Sequence changes in a minibinder against a DUF4332 domain-containing protein

Target, a DUF4332 domain-containing protein: MAKLSDIEGIGEAYATKLTEAGIKSLEGLLTAGCEKKGRKEIANTTGISEKLILNWINRADLSRIKGVSTQYADLLEASGVDTVPELAQRKPENLQLKMLAVNEEKNLVRKVPTEAQVRDWVAQAKELPRVVNH

Starting binder: SERELMERIKSILRKEIKSFERGGEDEEIIELIEKALKSNNLEAMLRRMEKLEERVKKVGESENIEVLMLVLRVFRRKIRRYLEEER

Predicted complex (target, then binder):
Amino acid sequence: MAKLSDIEGIGEAYATKLTEAGIKSLEGLLTAGCEKKGRKEIANTTGISEKLILNWINRADLSRIKGVSTQYADLLEASGVDTVPELAQRKPENLQLKMLAVNEEKNLVRKVPTEAQVRDWVAQAKELPRVVNH
Amino acid sequence: SERELMERIKSILRKEIKSFERGGEDEEIIELIEKALKSNNLEAMLRRMEKLEERVKKVGESENIEVLMLVLRVFRRKIRRYLEEER
């Protein structure tokens, strides 16, 4: 079971608020917030903005892609890919080059994924059932 | 080190050539990238990357061009910082 702390930006204070609302895992967060109504309920219960909750939901959704670690998800987001549908639409070679340039500036990962790895992620994103409704 | 930075830049530029060849892009851009790949030091690389950037600004817009501009901007800044820190 993946923990809330696996998502960059969920610190102790936010994790506590989510846990008190009954959300203890990435799967729990994704289940509770996959629809807009659910995200509003989380926001009302926790006092956390809907925008921040949606960002975390998108990150939890990306974690369904095998090989996309927390750090790789950070790099994807910095490279303009923060949702599974967006990943599915990218050309792997161009996305990989953008990730190389972004990581050179931001140093988010020690080793940027290869074009082959990114191509695999794009293929997975195309096959995954859509779960998050934006 | 200078050697490590040069190799990272060259590795990325070789990928850029493959991307432009796949897209059937402007032969002049490819030639300028190849000239940058022949650089023996960061000062030469910087000058050639600056010329490449100037040429790329005059060519139309495409995804390949947008990515190349980002790569050039990022590494031009990194080279300049490295050279200033060495002196």
């Amino acid at each position: 079971m993946a923990k809330l702390s696996d998502i960059e930006g969920i610190g102790e204070a936010y994790a506590t608020k989510l846990t008190e609302a009954g959300i203890k895992s990435l799967e729990g967060l994704l289940t509770a917030g996959c629809e807009k109504k659910g995200r509003k309920e989380i926001a009302n219960t926790t006092g956390i903005s809907e925008k921040l909750i949606l960002n975390w939901i998108n990150r939890a959704d990306l974690s369904r892609i095998k090989g996309v670690s927390t750090q790789y998800a950070d790099l994807l987001e910095a490279s303009g890919v923060d949702t599974v549908p967006e990943l599915a639409q990218r050309k792997p070679e161009n996305l990989q080059l953008k990730m190389l340039a972004v990581n050179e500036e931001k140093n988010l990962v020690r080793k940027v994924p290869t074009e082959a790895q990114v191509r695999d992620w794009v293929a997975q994103a195309k096959e995954l059932p859509r779960v998050v409704n934006h | 080190s200078e050697r490590e930075l040069m190799e990272r830049i060259k590795s990325i530029l070789r990928k850029e050539i493959k991307s432009f060849e796949r897209g059937g892009e402007d032969e002049e851009i490819i030639e300028l990238i190849e000239k940058a790949l022949k650089s023996n030091n960061l000062e030469a690389m910087l000058r050639r990357m600056e010329k490449l950037e100037e040429r790329v600004k005059k060519v139309g817009e495409s995804e390949n061009i947008e990515v190349l501009m980002l790569v050039l901007r990022v590494f031009r800044r990194k080279i300049r910082r490295y050279l200033e820190e060495e002196r």

All structures are computed, and the effect of each replacement is inferred from the predicted interface rather than measured.

Q: Determine whether the binder with Ile9→Phe and Glu16→Ala retains, exceeds or falls short of the starting design's predicted binding.

A: It exceeds it and becomes the reference, the design on which later rounds build. Both positions lie in helix 1. Residue 9 has no steady target contact before or after, and residue 16 only grazes target Leu97. Removing a charge beside that leucine may help, but the contacts do not explain the gain.

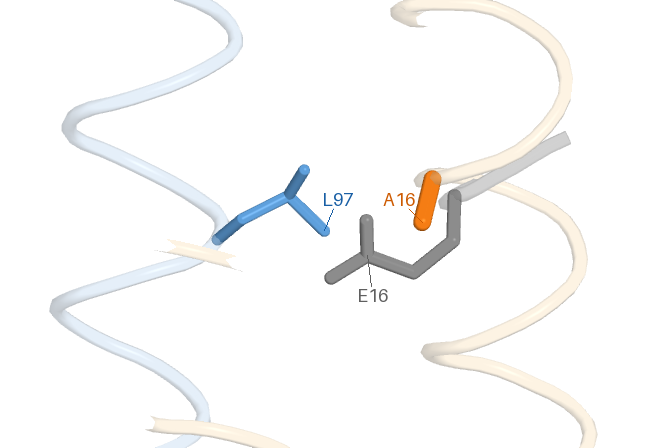
Glu16→Ala beside target Leu97, with the old side chain gray, the new one orange and target residues blue. Each close-up shows one of several predicted models, with close polar atoms joined by dashes; the text goes by what most predictions agree on, which may be fewer bonds.

Q: Is predicted binding lower or higher after Arg8→Asn and Arg77→Asn?

A: Neither; it is essentially the same, and the reference stays. Arg8 in helix 1 gives up its salt bridge to target Glu104, and Arg77 in helix 4 its bridge to target Glu105. The binder's Arg73 now pairs with Glu105, which may partly compensate.

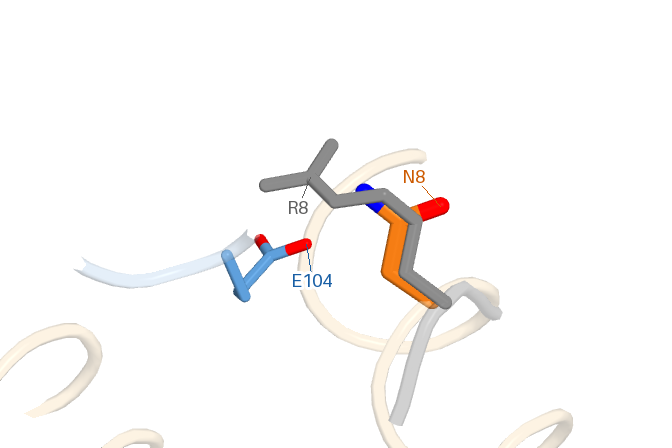
Arg8→Asn with target Glu104.

Q: Rate Glu63→Tyr, Val67→Ile, Arg77→Glu and Lys78→Met together as positive, negative or null for predicted affinity.

A: Strongly negative, most likely, so they are dropped. No reliable bound arrangement emerges. In the reference, these helix 4 positions meet target Asn94, Leu97, Glu105 and Glu104, respectively. Methionine cannot reproduce Lys78's salt bridge and backbone hydrogen bond to Glu104, and Glu77 would face a like charge, though neither replacement is tested alone.

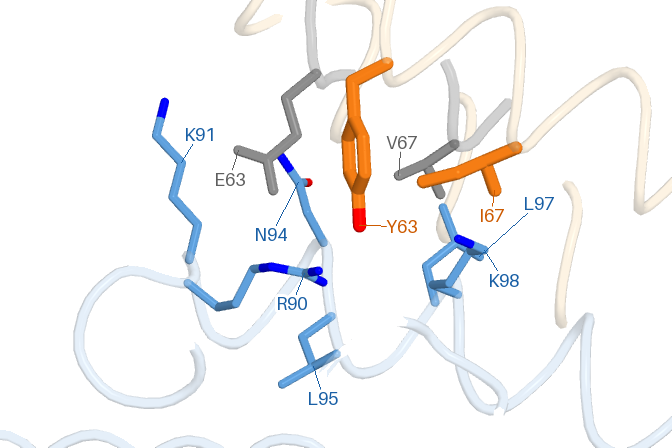
Glu63→Tyr and Val67→Ile with target residues including Asn94, Leu97 and Lys98.

Q: Does the variant with Arg8→Asn, Glu63→Tyr, Arg77→Lys and Lys78→Tyr enhance predicted binding?

A: No, it reduces it greatly, and the reference stands. The binder cannot be placed with confidence. Arg8 and Lys78 both form salt bridges to target Glu104, and this variant removes both charges. Since Asn8 is tolerated in the second round, suspicion falls more on the tyrosines.

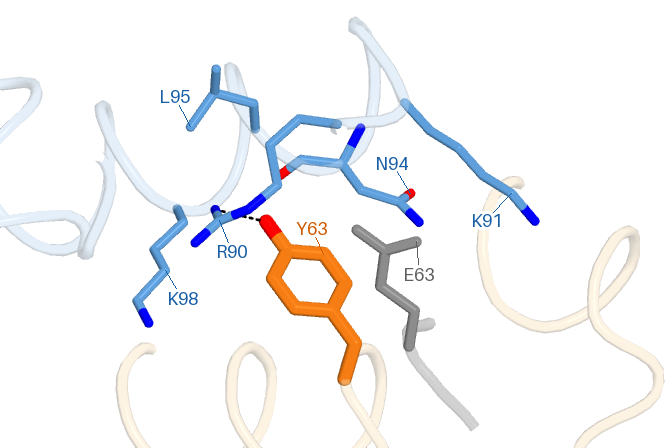
Glu63→Tyr with target residues including Arg90, Lys91 and Asn94.

Q: Should Glu63→Arg and Phe75→Val be carried forward?

A: No; they seem to undermine predicted binding severely, leaving no trustworthy model of the complex. Glu63 rests against target Asn94, and Phe75, also in helix 4, against target Glu104. Arginine would bring positive charge near the target's Arg90 and Lys91, while valine offers less packing surface. Either could contribute.

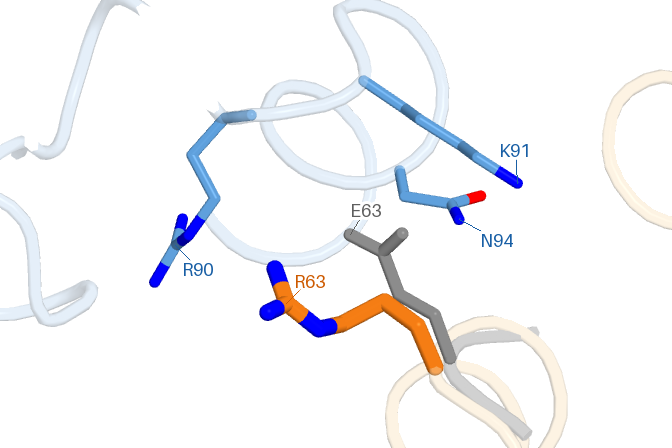
Glu63→Arg with target Arg90, Lys91 and Asn94.

Q: Determine whether Arg22→Tyr with Leu70→Glu retains, exceeds or falls short of the reference's predicted binding.

A: It falls short and is set aside. Arg22 in helix 1 only brushes target Glu93 and Glu115, and tyrosine finds no steady partner. Leu70 in helix 4 lies against target Lys98 and Ala101. Glutamate gains a salt bridge to Lys98 but leaves Ala101, which the binder's Val74 now touches. The bridge may be poor compensation for lost hydrophobic packing.

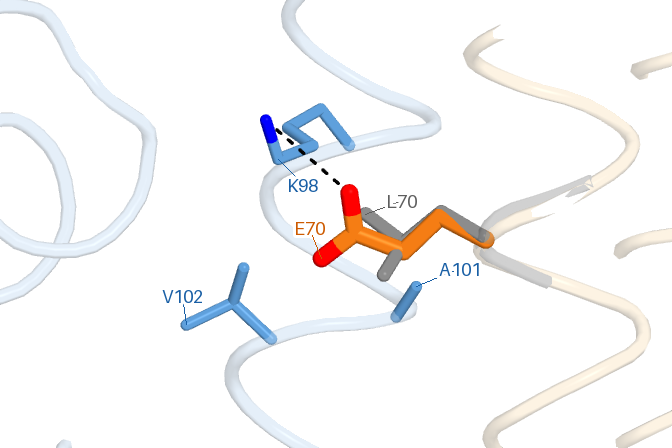
Leu70→Glu with target Lys98, Ala101 and Val102.

Q: Is predicted binding lower or higher after Leu5→Met, Glu63→Phe, Val71→Asp and Lys78→Val?

A: Much lower, and none is kept. The placement of the binder becomes uncertain. Leu5 in helix 1 only skims target Glu104, but Val71 in helix 4 sits by target Leu97 and Ala101, a nonpolar setting that probably suits aspartate badly. Glu63's charge and Lys78's bonds to Glu104 also go, so the cause cannot be singled out.

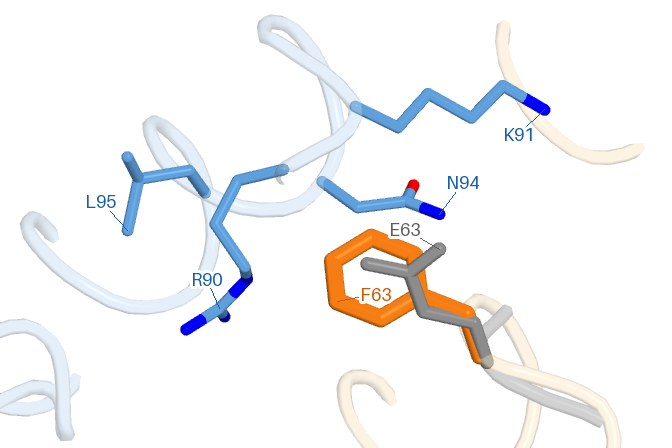
Glu63→Phe, laid onto the reference's pose, with target Arg90, Lys91, Asn94 and Leu95.

Q: Rate Lys15→Arg, Glu63→Asp, Val67→Ala and Val74→Ile as positive, negative or null for predicted affinity.

A: Negative, most likely; the reference is unchanged. In helix 1, Arg15 keeps lysine's contact with target Leu100 but trades target Leu97 for a salt bridge to target Glu115. The binder's Ala16 settles against Leu97. Asp63 and Ala67 keep their positions' partners, while Ile74 shifts from target Glu104 to Ala101, retaining Glu105. Thinner coverage of Leu97 by residues 15 and 67 is a possible cause.

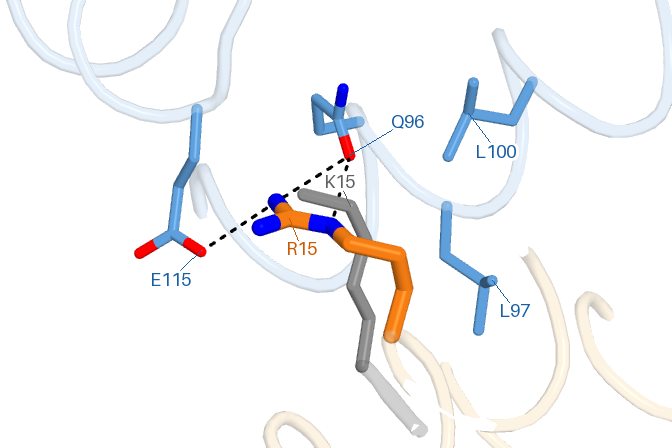
Lys15→Arg with target Gln96, Leu97, Leu100 and Glu115.

Q: Does the variant with Ser19→Ile and Glu43→Arg enhance predicted binding?

A: Yes, it enhances it and becomes the reference. Ser19 in helix 1 donates or accepts a hydrogen bond at target Asn94, whereas isoleucine nestles against target Glu93 and Leu97. The binder's Ile12 also reaches Leu97. Residue 43 in helix 3 has no steady target contact in either form, so fuller burial of Leu97 is a plausible explanation, though Ile19 is not tested alone.

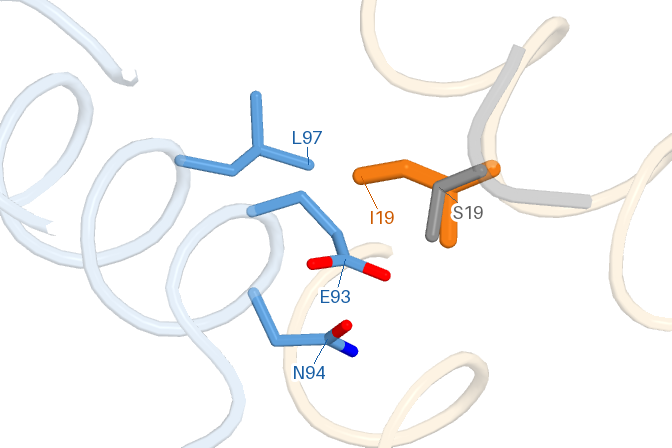
Ser19→Ile with target Glu93, Asn94 and Leu97.

Q: Should Asn64→Ala, Leu70→Lys, Phe75→Tyr and Lys78→Glu be carried forward?

A: No; they seem to weaken predicted binding drastically, and no dependable complex is found. All lie in helix 4. Ala64 cannot make asparagine's hydrogen bond to target Asn94, and Tyr75 adds a hydroxyl near target Glu104. Lys70 would face target Lys98 and Glu78 would face Glu104, so repulsion is a reasonable suspect.

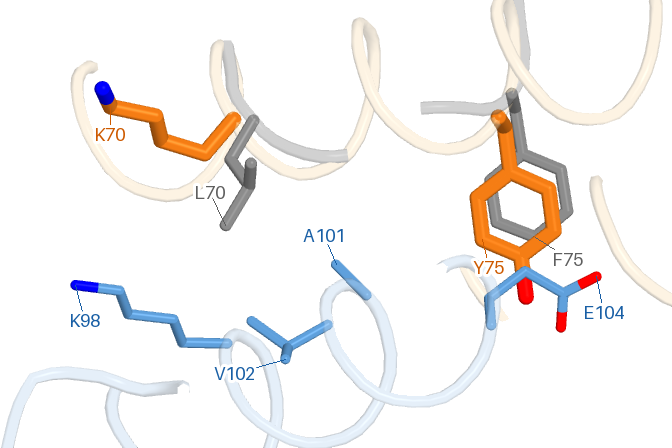
Leu70→Lys and Phe75→Tyr, laid onto the reference's pose, with target Lys98, Ala101, Val102 and Glu104.

Q: Determine whether Glu63→Tyr with Val67→Phe retains, exceeds or falls short of the reference's predicted binding.

A: It falls short, and both are discarded. Phe67 extends valine's contact with target Leu97 to Lys98 and Ala101, but Tyr63 only grazes target Arg90, Asn94 and Lys98. Although the binder's Arg73 gains a bridge to target Glu105, its Ile19, Asn64 and Leu70 lose their hold on Leu97, Asn94 and Ala101, respectively. The rings may be crowding out their neighbors.

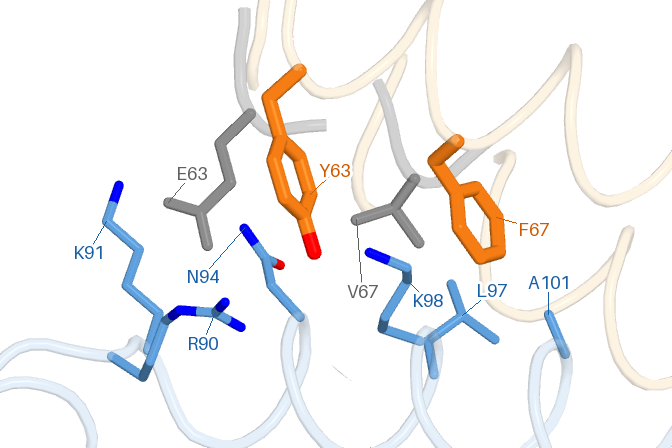
Val67→Phe and Glu63→Tyr with target residues including Asn94, Leu97, Lys98 and Ala101.

Q: Is predicted binding lower or higher after Arg8→Tyr and Val67→Trp?

A: Far lower, so the reference stays. No convincing binding mode remains. Tyrosine cannot form Arg8's salt bridge to target Glu104, but that loss is tolerated in the second round. Tryptophan is the likelier problem, as it may be too large for valine's place against target Leu97.

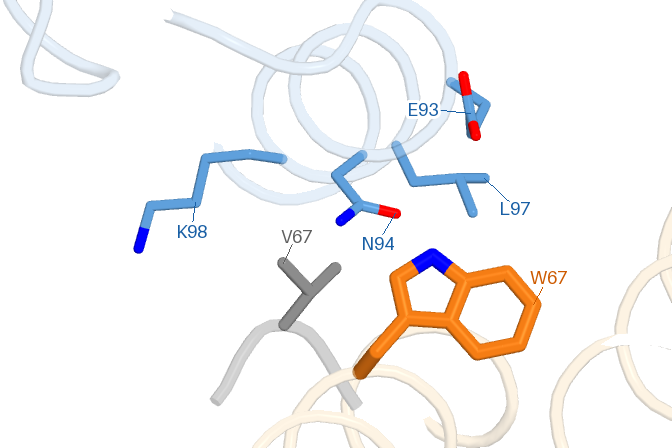
Val67→Trp with target Glu93, Asn94, Leu97 and Lys98.

Q: Rate Arg8→Thr, Val67→Phe, Val74→Arg and Lys78→Arg as positive, negative or null for predicted affinity.

A: Strongly negative, most likely, and none is adopted. The binder has no well-defined position on the target. Arginines near target Glu104 and Glu105 look complementary, but Arg74 is much longer than the valine resting there, and Arg78 may not match lysine's geometry. With a ring at 67 and Arg8's bridge gone too, the cause remains open.

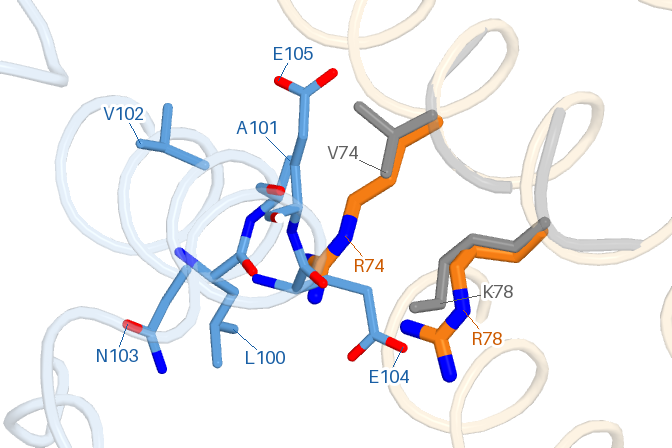
Val74→Arg and Lys78→Arg, laid onto the reference's pose, with target residues including Ala101, Glu104 and Glu105.

Q: Does the variant with Ala16→Gly and Phe75→Val enhance predicted binding?

A: No, it reduces it and is dropped. Gly16, like alanine, just brushes target Leu97, while Val75 loses phenylalanine's contact with target Glu104. The binder's Ile12 leaves target Leu97 and Leu100, and Lys78 loses its salt bridge. New contacts from Glu63 to target Asn94 and Val71 to Leu97 apparently do not compensate. Glycine may loosen helix 1, and the missing ring may unsettle its neighbors.

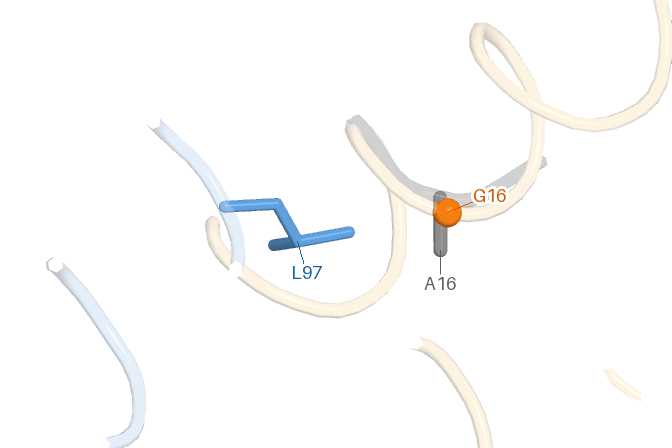
Ala16→Gly with target Leu97.

Q: Should Lys35→Arg and Arg77→Lys be carried forward?

A: They are optional; predicted binding seems unaffected, and the reference is kept. Residue 35 in helix 2 makes no steady target contact either way. Lys77 loses arginine's salt bridge to target Glu105, which, as in the second round, appears dispensable.

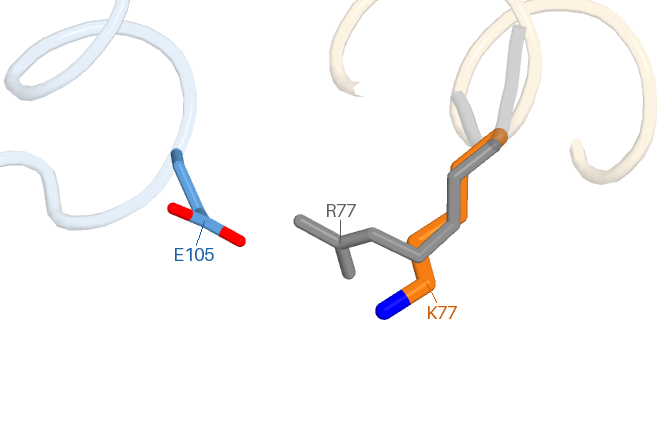
Arg77→Lys with target Glu105.

Q: Determine whether Ile19→Glu with Glu63→Leu retains, exceeds or falls short of the reference's predicted binding.

A: It falls short and is not retained. Glu19 still lies against target Glu93 and Leu97, but its charge is now near both Glu93 and target Glu115, which probably repel it. The binder's Ile12 slips off Leu97. Residue 63 exchanges packing on target Asn94 for a hydrogen bond through its backbone, and its lost charge may also matter.

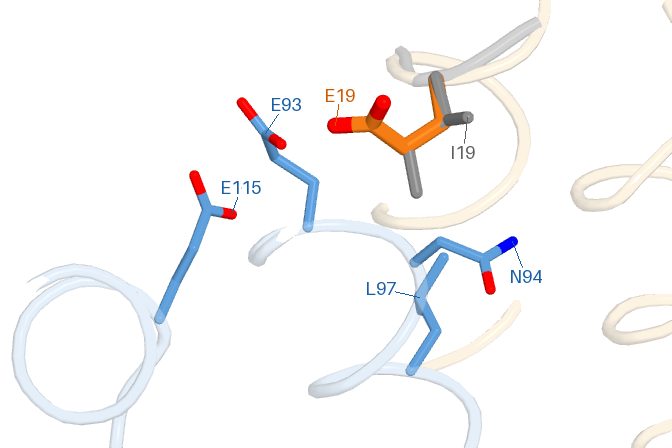
Ile19→Glu with target Glu93, Asn94, Leu97 and Glu115.

Q: Is predicted binding lower or higher after Lys15→Val, Ala36→Thr, Glu63→Asp and Leu70→Phe?

A: Higher, and this variant becomes the reference. Val15 covers target Leu97 and Leu100 without lysine's charge. Phe70 keeps target Lys98 and Ala101 and adds Val102, while Asp63 moves from target Asn94 to a salt bridge with Lys91. Residue 36 in helix 2 has no steady target contact. The binder's Ala16 takes over from Ile12 on Leu97, and Arg22 bridges to target Glu115, albeit near target Arg119. Broader hydrophobic packing may explain the gain, but credit is unassigned; Asp63 also appears in the eighth round's weaker variant.

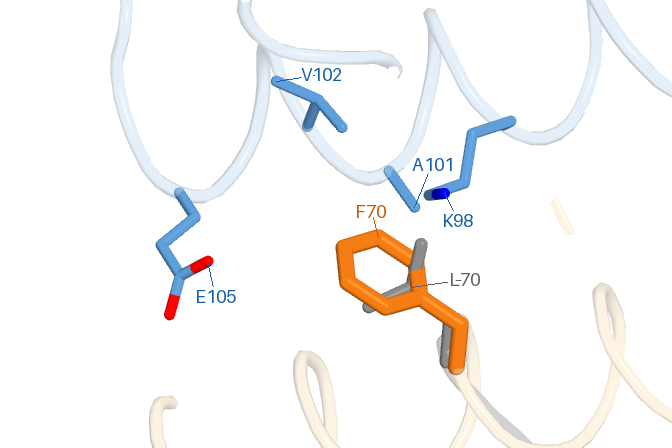
Leu70→Phe with target Lys98, Ala101, Val102 and Glu105.

This last reference is the best design overall, predicted to bind far better than the start: SERELMERFKSILRVAIKIFERGGEDEEIIELIEKTLKSNNLRAMLRRMEKLEERVKKVGESDNIEVLMFVLRVFRRKIRRYLEEER

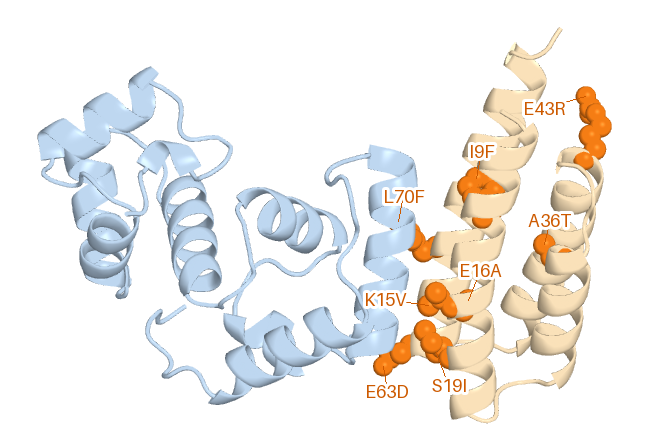
The final complex, with the target pale blue, the binder pale orange and side chains that differ from the start as orange spheres.

The predictions favor a binder whose helices 1 and 4 cover the target's Leu97, Leu100, Ala101 and Val102 with closely fitted nonpolar side chains. Ile12, Val15, Ala16 and Ile19 do this from one side, and Val67, Phe70 and Val71 from the other. Around that patch, they favor a small acid at 63 near target Lys91, Asn64 bonded to target Asn94, and Phe75 and Lys78 beside target Glu104. Every variant replacing Lys78 fares far worse, though always with other replacements. The salt bridges from Arg8 and Arg77 appear more expendable.

The predictions count against variants with bulky rings at 63 or 67, a positive charge at 63, an acid at 19, charges at 70 or 71, or valine at 75. Because replacements come in groups, these preferences are inferences, but together they suggest that a new salt bridge is a poor trade for snug hydrophobic packing on this target.